Researcher: A tryptophan on a helix, next to a tyrosine, marks this site on a bacterial RelE/ParE family toxin from a type II toxin-antitoxin system.

The target is: MEVLWSARASEDIERIYWRIRASNPVAAREVVQTLYDGCSALREFPNRGRVGRMKGRRELVFPSLPYIVVYQFKEHAVEISRIYHGAQDWP

The starting 93-residue minibinder is: MSEEKVSLLIIFDEDSGVISLSAQDEDGNTISRILELDKSKKKKIKKAIKKIAENLPNAQPLVLEPKGFILEIGDFDSPEEAIEFIKKELEKQ

Predicted structure:
Amino acid sequence: MEVLWSARASEDIERIYWRIRASNPVAAREVVQTLYDGCSALREFPNRGRVGRMKGRRELVFPSLPYIVVYQFKEHAVEISRIYHGAQDWP
Amino acid sequence: MSEEKVSLLIIFDEDSGVISLSAQDEDGNTISRILELDKSKKKKIKKAIKKIAENLPNAQPLVLEPKGFILEIGDFDSPEEAIEFIKKELEKQ
Repeated sequence: MEVLWSARASEDIERIYWRIRASNPVAAREVVQTLYDGCSALREFPNRGRVGRMKGRRELVFPSLPYIVVYQFKEHAVEISRIYHGAQDWP
Repeated sequence: MSEEKVSLLIIFDEDSGVISLSAQDEDGNTISRILELDKSKKKKIKKAIKKIAENLPNAQPLVLEPKGFILEIGDFDSPEEAIEFIKKELEKQ
């Protein structure tokens, strides 16, 4: 199954990277690697995330990070919609 | 400001055909650009980015996988220069 990255999701991971890199470049690298690897695994395990707060969306959570990846199914693909910080107020 | 080295973050995903470019200046201001490319060009663009990275001594892969990568490339004088450089190289394709 394909994993598609929306423009917004790409901007989210950029924002996360640069915010962390300013104070801890090693942690910034580890975070983006973990997030990208987790999203890429949806190619094989598209139902790994839990059913999300919004209808038709699923959420991939990470045990060691405070981030939530929101994704949805499209015809033959999974689309990464957003990456939120777990403490954020988001729809 | 023009003499300071700036890093460019490149996020490429082959399935999406999306290229994210962002750079941060010394003051923490981020310039970001998203390029959505025709799927027919994505392998050509992937090769172009890899070739560009191989020619820059400060390129560092942060994530590498079959369908995409995240790269940090240093050695730019400003965020605008970094983003324009990559955009021009991609447009030559």

Modeller: All structures and binding effects here are computed predictions, not measurements.

Researcher: Binder S7, on the first strand, hydrogen-bonds to target R21. Binder loop residue D15 forms a salt bridge with target R43 and lies against the like-charged E2. Do S7N and D15E together improve complementarity?

Modeller: No, predicted binding worsens sharply, with no reliable pose. Both side chains grow, but this variant cannot tell us which matters.

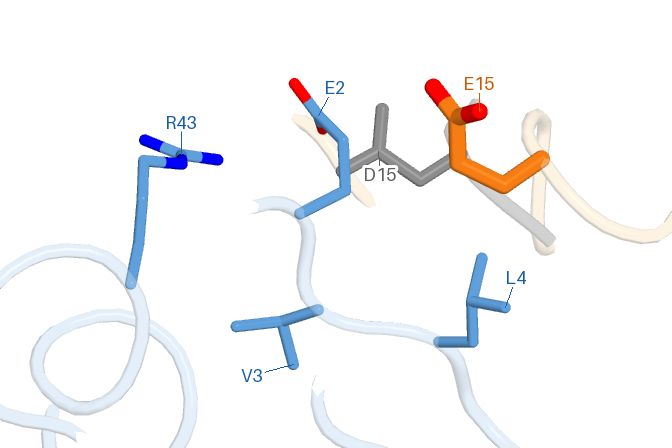
D15E with target E2, V3, L4 and R43; close-ups show the old side chain gray, the new one orange and target residues blue. The close-ups each come from a single predicted structure, whose polar contacts are dashed; the text counts only contacts that most of the models share.

Researcher: Binder A23, on the second strand, grazes target W18. Would one anticipate weaker binding from A23L?

Modeller: Yes, much weaker binding is anticipated, and the placement becomes uncertain. So slight a contact doesn't explain that; leucine may disturb the binder's own packing.

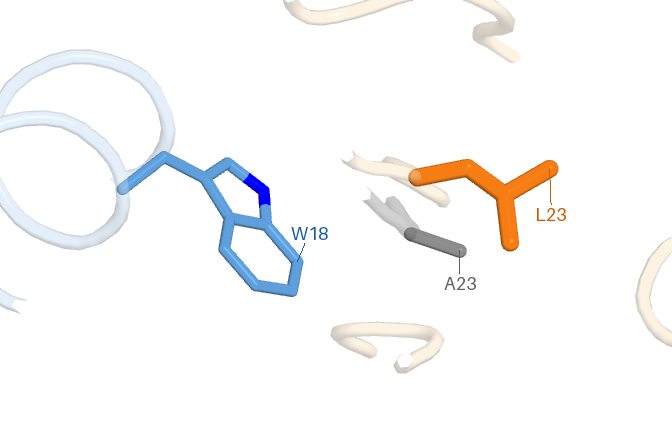
A23L with target W18.

Researcher: On the first strand, binder L9 rests against target E14, Y17 and W18. What's L9M likely to do to binding?

Modeller: Likely diminish it greatly; no convincing complex emerges. Methionine is also hydrophobic, so leucine's compact, branched shape probably matters.

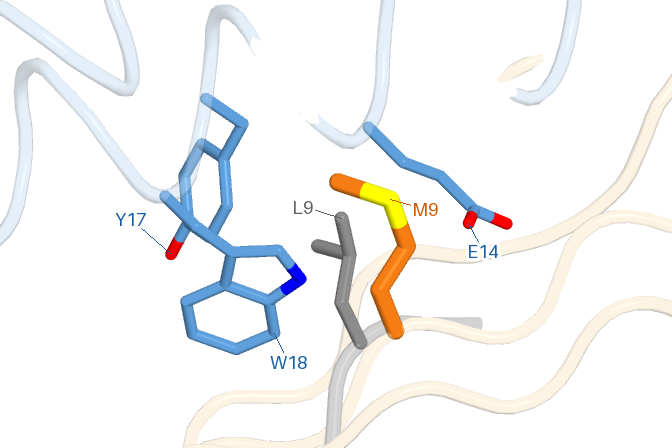
L9M with target E14, Y17 and W18.

Researcher: Binder D13 touches target W5, hydrogen-bonds to Y36 and pairs with R43. Binder S22 touches target E14 and hydrogen-bonds to W18. Briefly: D13Y plus S22G, and binding?

Modeller: Little predicted effect, so the starting design remains the running best. The tyrosine lies against target W5, S10 and Y36 and hydrogen-bonds to S10, while the glycine only skims E14 and W18. The old residues' polar bonds go, as do hydrogen bonds from binder S16 and E65. New packing may offset those losses.

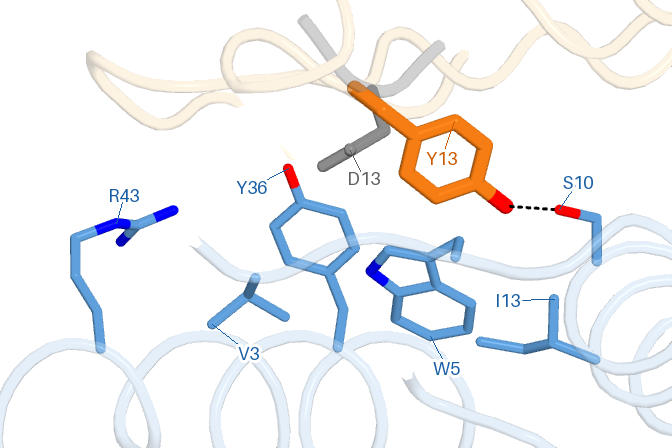
D13Y with target V3, W5, S10, I13, Y36 and R43.

Researcher: Does S7Q, replacing the binder serine that bonds to target R21, improve the fit?

Modeller: No, modelled binding is far worse, without a trustworthy pose. Glutamine can hydrogen-bond too, so its extra length is the likelier problem.

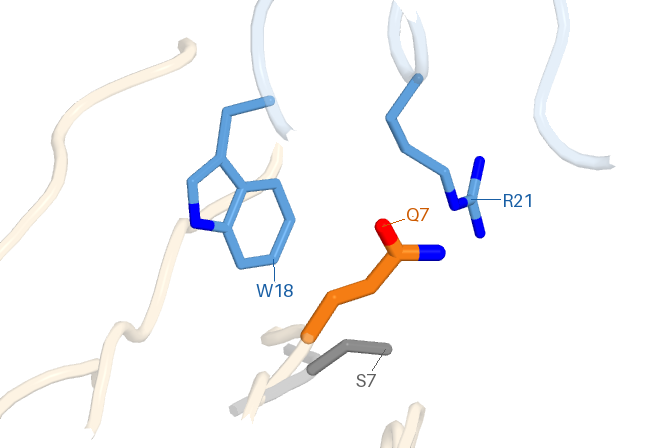
S7Q with target W18 and R21.

Researcher: Binder I31, on the third strand, has no lasting target contact. Should we expect I31L to bind less well than the running best?

Modeller: No, better binding is expected, and this becomes the running best. Leucine makes no lasting contact either, so the interface doesn't explain the gain.

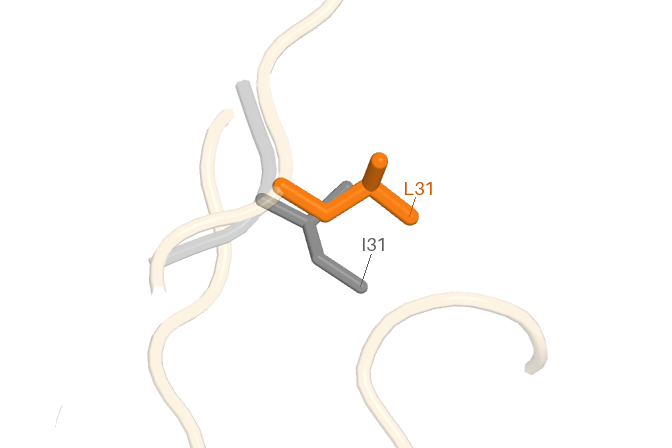
I31L, with no target residue near enough to draw.

Researcher: Along that strand, binder I34 now leans on target E11. What's the likely effect of I34A?

Modeller: Likely much weaker binding, with no dependable pose. Alanine may be too short to cover the nonpolar stem of that glutamate.

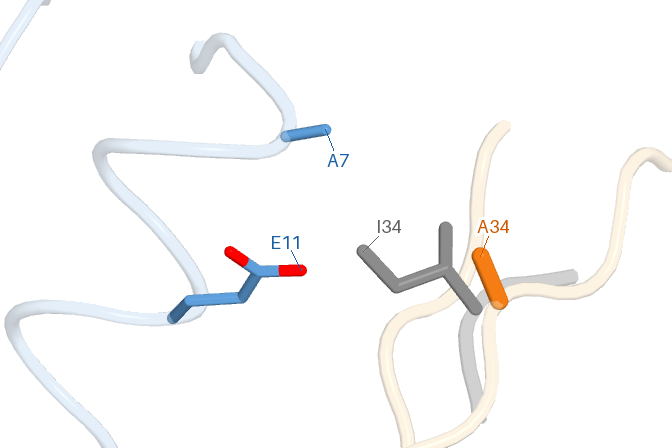
I34A, laid onto the earlier design's pose, with target A7 and E11.

Researcher: Binder I70, on the fifth strand, sits against target V32 and Y36. Briefly: I70T and binding?

Modeller: It is predicted to impair it severely, leaving the docking unresolved. Threonine keeps the branching but is smaller and polar, probably a poor match for this hydrophobic patch.

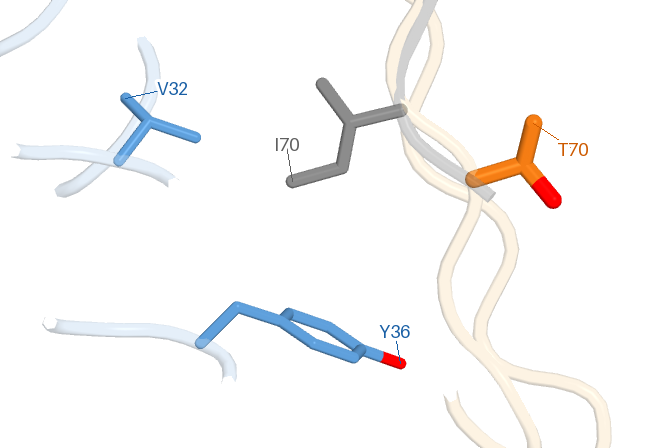
I70T, laid onto the earlier design's pose, with target V32 and Y36.

Researcher: Does I70K give better complementarity with that same patch?

Modeller: No, computed binding falls steeply, again without a credible pose. Lysine has reach, but burying its charge there would presumably be costly.

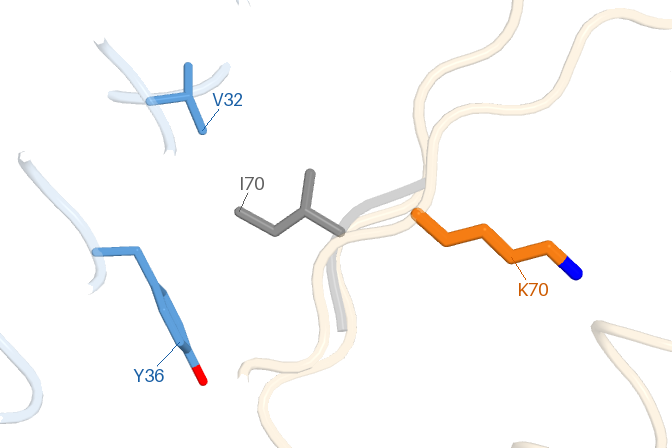
I70K with target V32 and Y36.

Researcher: Binder loop residue K67 just brushes target Y36 and R43. Would one anticipate weaker binding with K67Q?

Modeller: Yes, far weaker binding is anticipated, and no pose is convincing. Those marginal contacts offer no clear explanation.

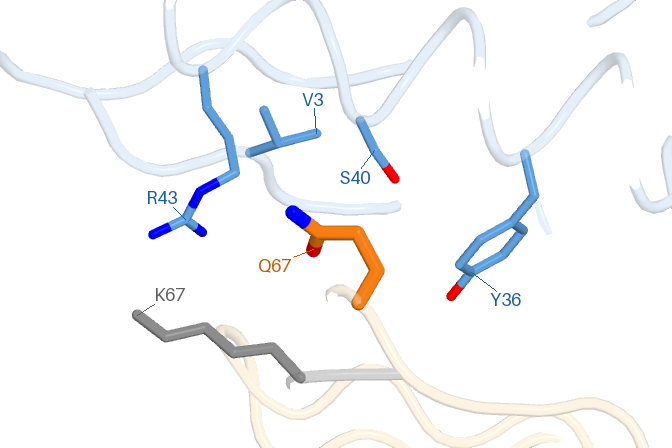
K67Q with target V3, Y36, S40 and R43.

Researcher: What's S22M likely to do, at the second-strand serine that touches target E14 and bonds to W18?

Modeller: Likely weaken binding greatly; the binder finds no clear placement. Glycine was tolerated here alongside D13Y, so crowding seems a better explanation than the missing hydrogen bond.

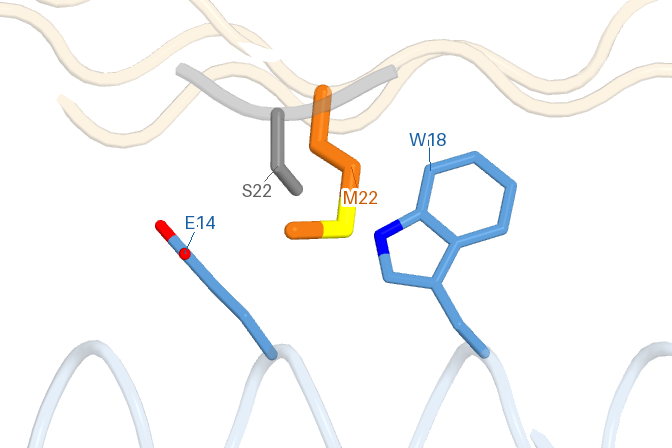
S22M with target E14 and W18.

Researcher: Binder S7 hydrogen-bonds to target R21, and binder S20 to target E14. Briefly: S7D with S20Y?

Modeller: The pair badly impairs predicted binding and yields no reliable complex. Aspartate might have paired with the arginine, but both mutations add bulk where a serine fitted, and their effects can't be separated.

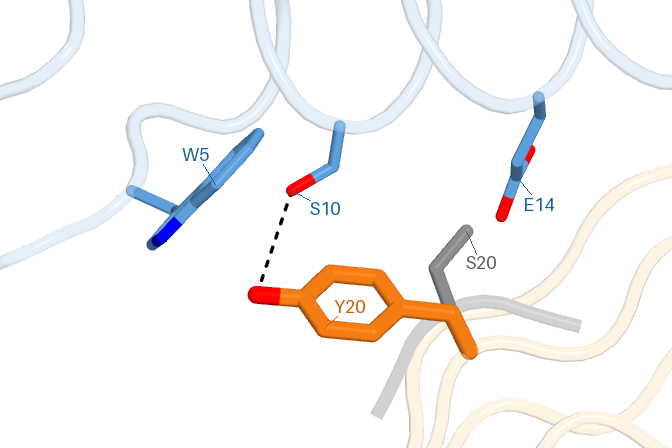
S20Y with target W5, S10 and E14.

Researcher: Does D15E alone improve the fit of the binder loop beside target E2 and R43?

Modeller: No, predicted binding is much worse. The glutamate keeps the R43 salt bridge and hydrogen-bonds to the backbone of target V3, but binder D13 loses its bond to target Y36. The longer side chain may shift the loop unfavorably.

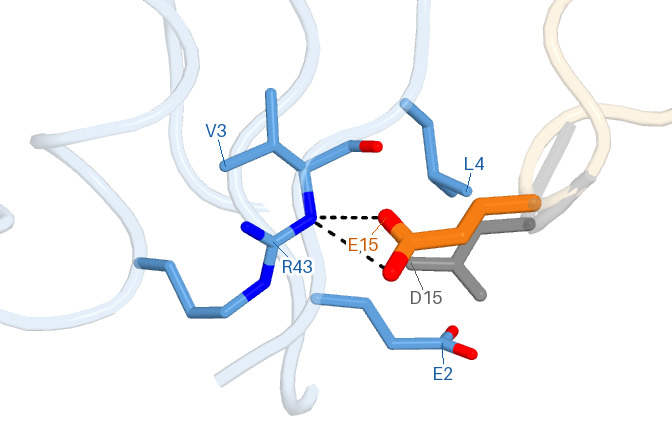
D15E with target E2, V3, L4 and R43.

Researcher: On the fifth strand, binder G68 hardly reaches target Y36, while binder I70 contacts V32 and Y36. Should G68F with I70M be expected to bind less well?

Modeller: No, better binding is expected, and both mutations join I31L in the running best. The phenylalanine settles against target W5 and Y36, and the methionine against I13 and V32. Binder D13 trades its bond to target Y36 for one to W5's backbone, and binder D15 and V18 pick up target L4 and A7, respectively. The D15 salt bridge goes, as does binder S32's bond to target E14. Fuller hydrophobic coverage plausibly outweighs the losses, though neither mutation can take the credit alone.

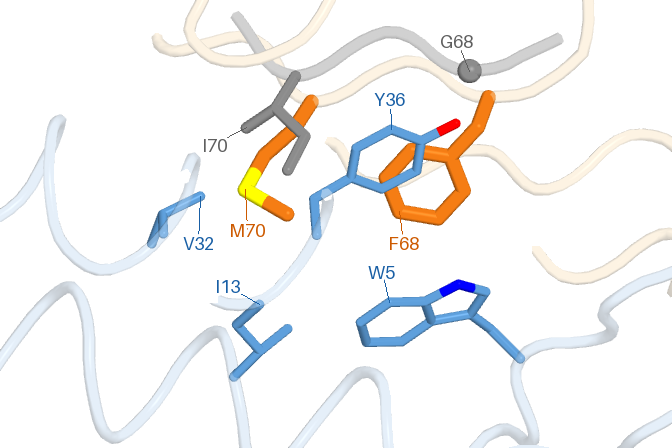
G68F and I70M with target W5, I13, V32 and Y36.

Researcher: Binder K42, in the first helix, makes no persistent target contact. What's K42R likely to do?

Modeller: Likely enhance binding, so it is carried into the running best. Arginine has no persistent contact either, although binder S32 regains its hydrogen bond to target E14. Any influence is presumably indirect.

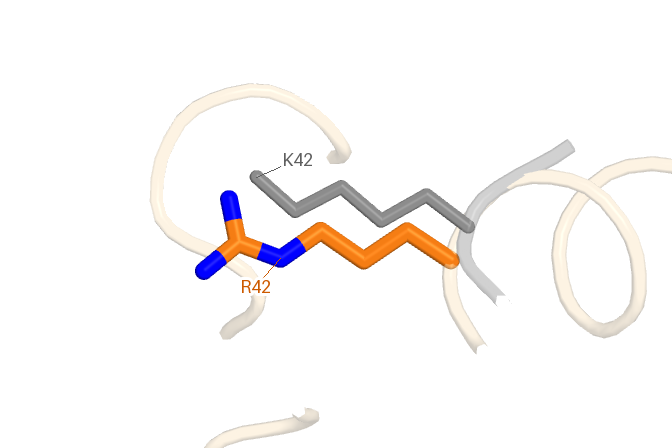
K42R, with no target residue near enough to draw.

Researcher: Binder L9 still lies against target E14, Y17 and W18. Briefly: L9W and binding?

Modeller: A large predicted loss, with no settled pose. The big ring probably overfills a space suited to leucine, consistent with the shape preference L9M suggested.

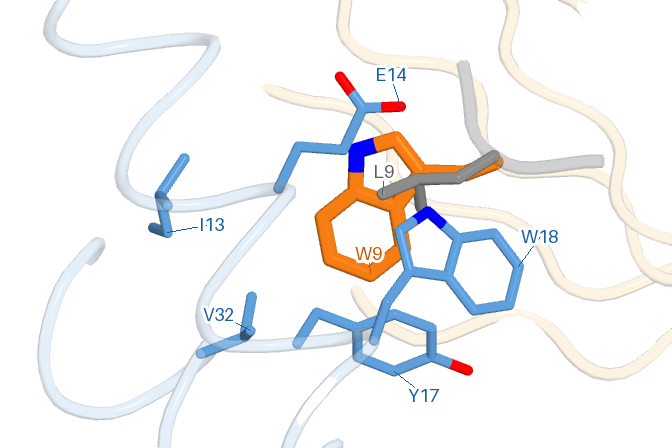
L9W with target I13, E14, Y17, W18 and V32.

Researcher: Binder E72, on the fifth strand, touches target Y17 and R21, hydrogen-bonding to the first and forming a salt bridge with the second. Does E72Q improve complementarity?

Modeller: No, modelled binding worsens greatly. Glutamine still touches and hydrogen-bonds to both, but the salt bridge is gone, along with binder S7's bond to R21. With the shape nearly unchanged, the negative charge seems to be what counts.

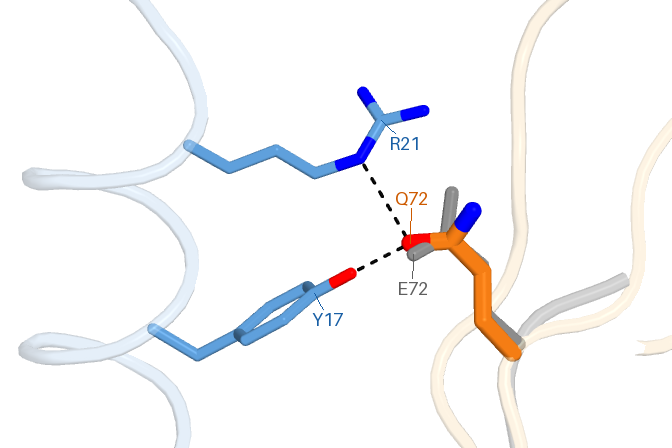
E72Q with target Y17 and R21.

Researcher: Which design comes out best overall?

Modeller: The one carrying I31L, K42R, G68F and I70M, which has a confidently modelled interface and is predicted to bind far better than the start.

Its sequence is: MSEEKVSLLIIFDEDSGVISLSAQDEDGNTLSRILELDKSKRKKIKKAIKKIAENLPNAQPLVLEPKFFMLEIGDFDSPEEAIEFIKKELEKQ

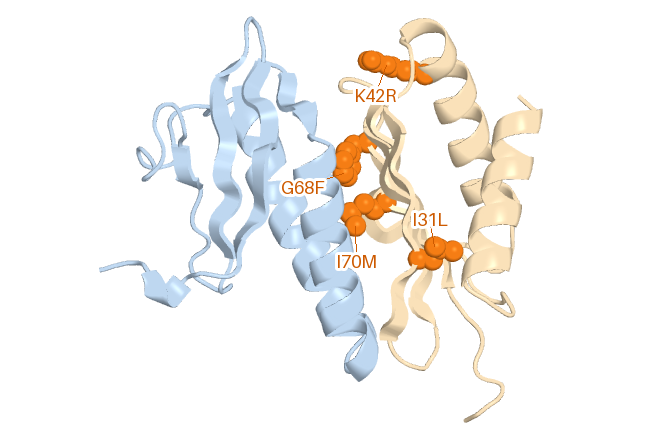
The final complex, with the target pale blue, the binder pale orange and side chains that differ from the start as orange spheres.

Researcher: So what does this target want from a binder?

Modeller: The predictions favor a sheet that lays well-fitted hydrophobic side chains against the target's helices. That means leucine at binder 9 against target Y17 and W18, and isoleucine at 34 against target A7 and E11. Phenylalanine at 68 and methionine at 70, as a pair, cover target W5, I13, V32 and Y36.

On the polar side, they favor a negative charge at binder 72 for target R21, with a small serine at 7 bonding to the same arginine. Binder serines 20, 22 and 32 supply hydrogen bonds to target E14 and W18, though the one from 22 may be dispensable.

They argue against enlarging binder 7, 9, 15, 22 or 23, shrinking 34, putting polar or charged groups at 70, or neutralizing 72. They also favor leucine at 31, arginine at 42 and lysine at 67, for reasons the contacts leave open.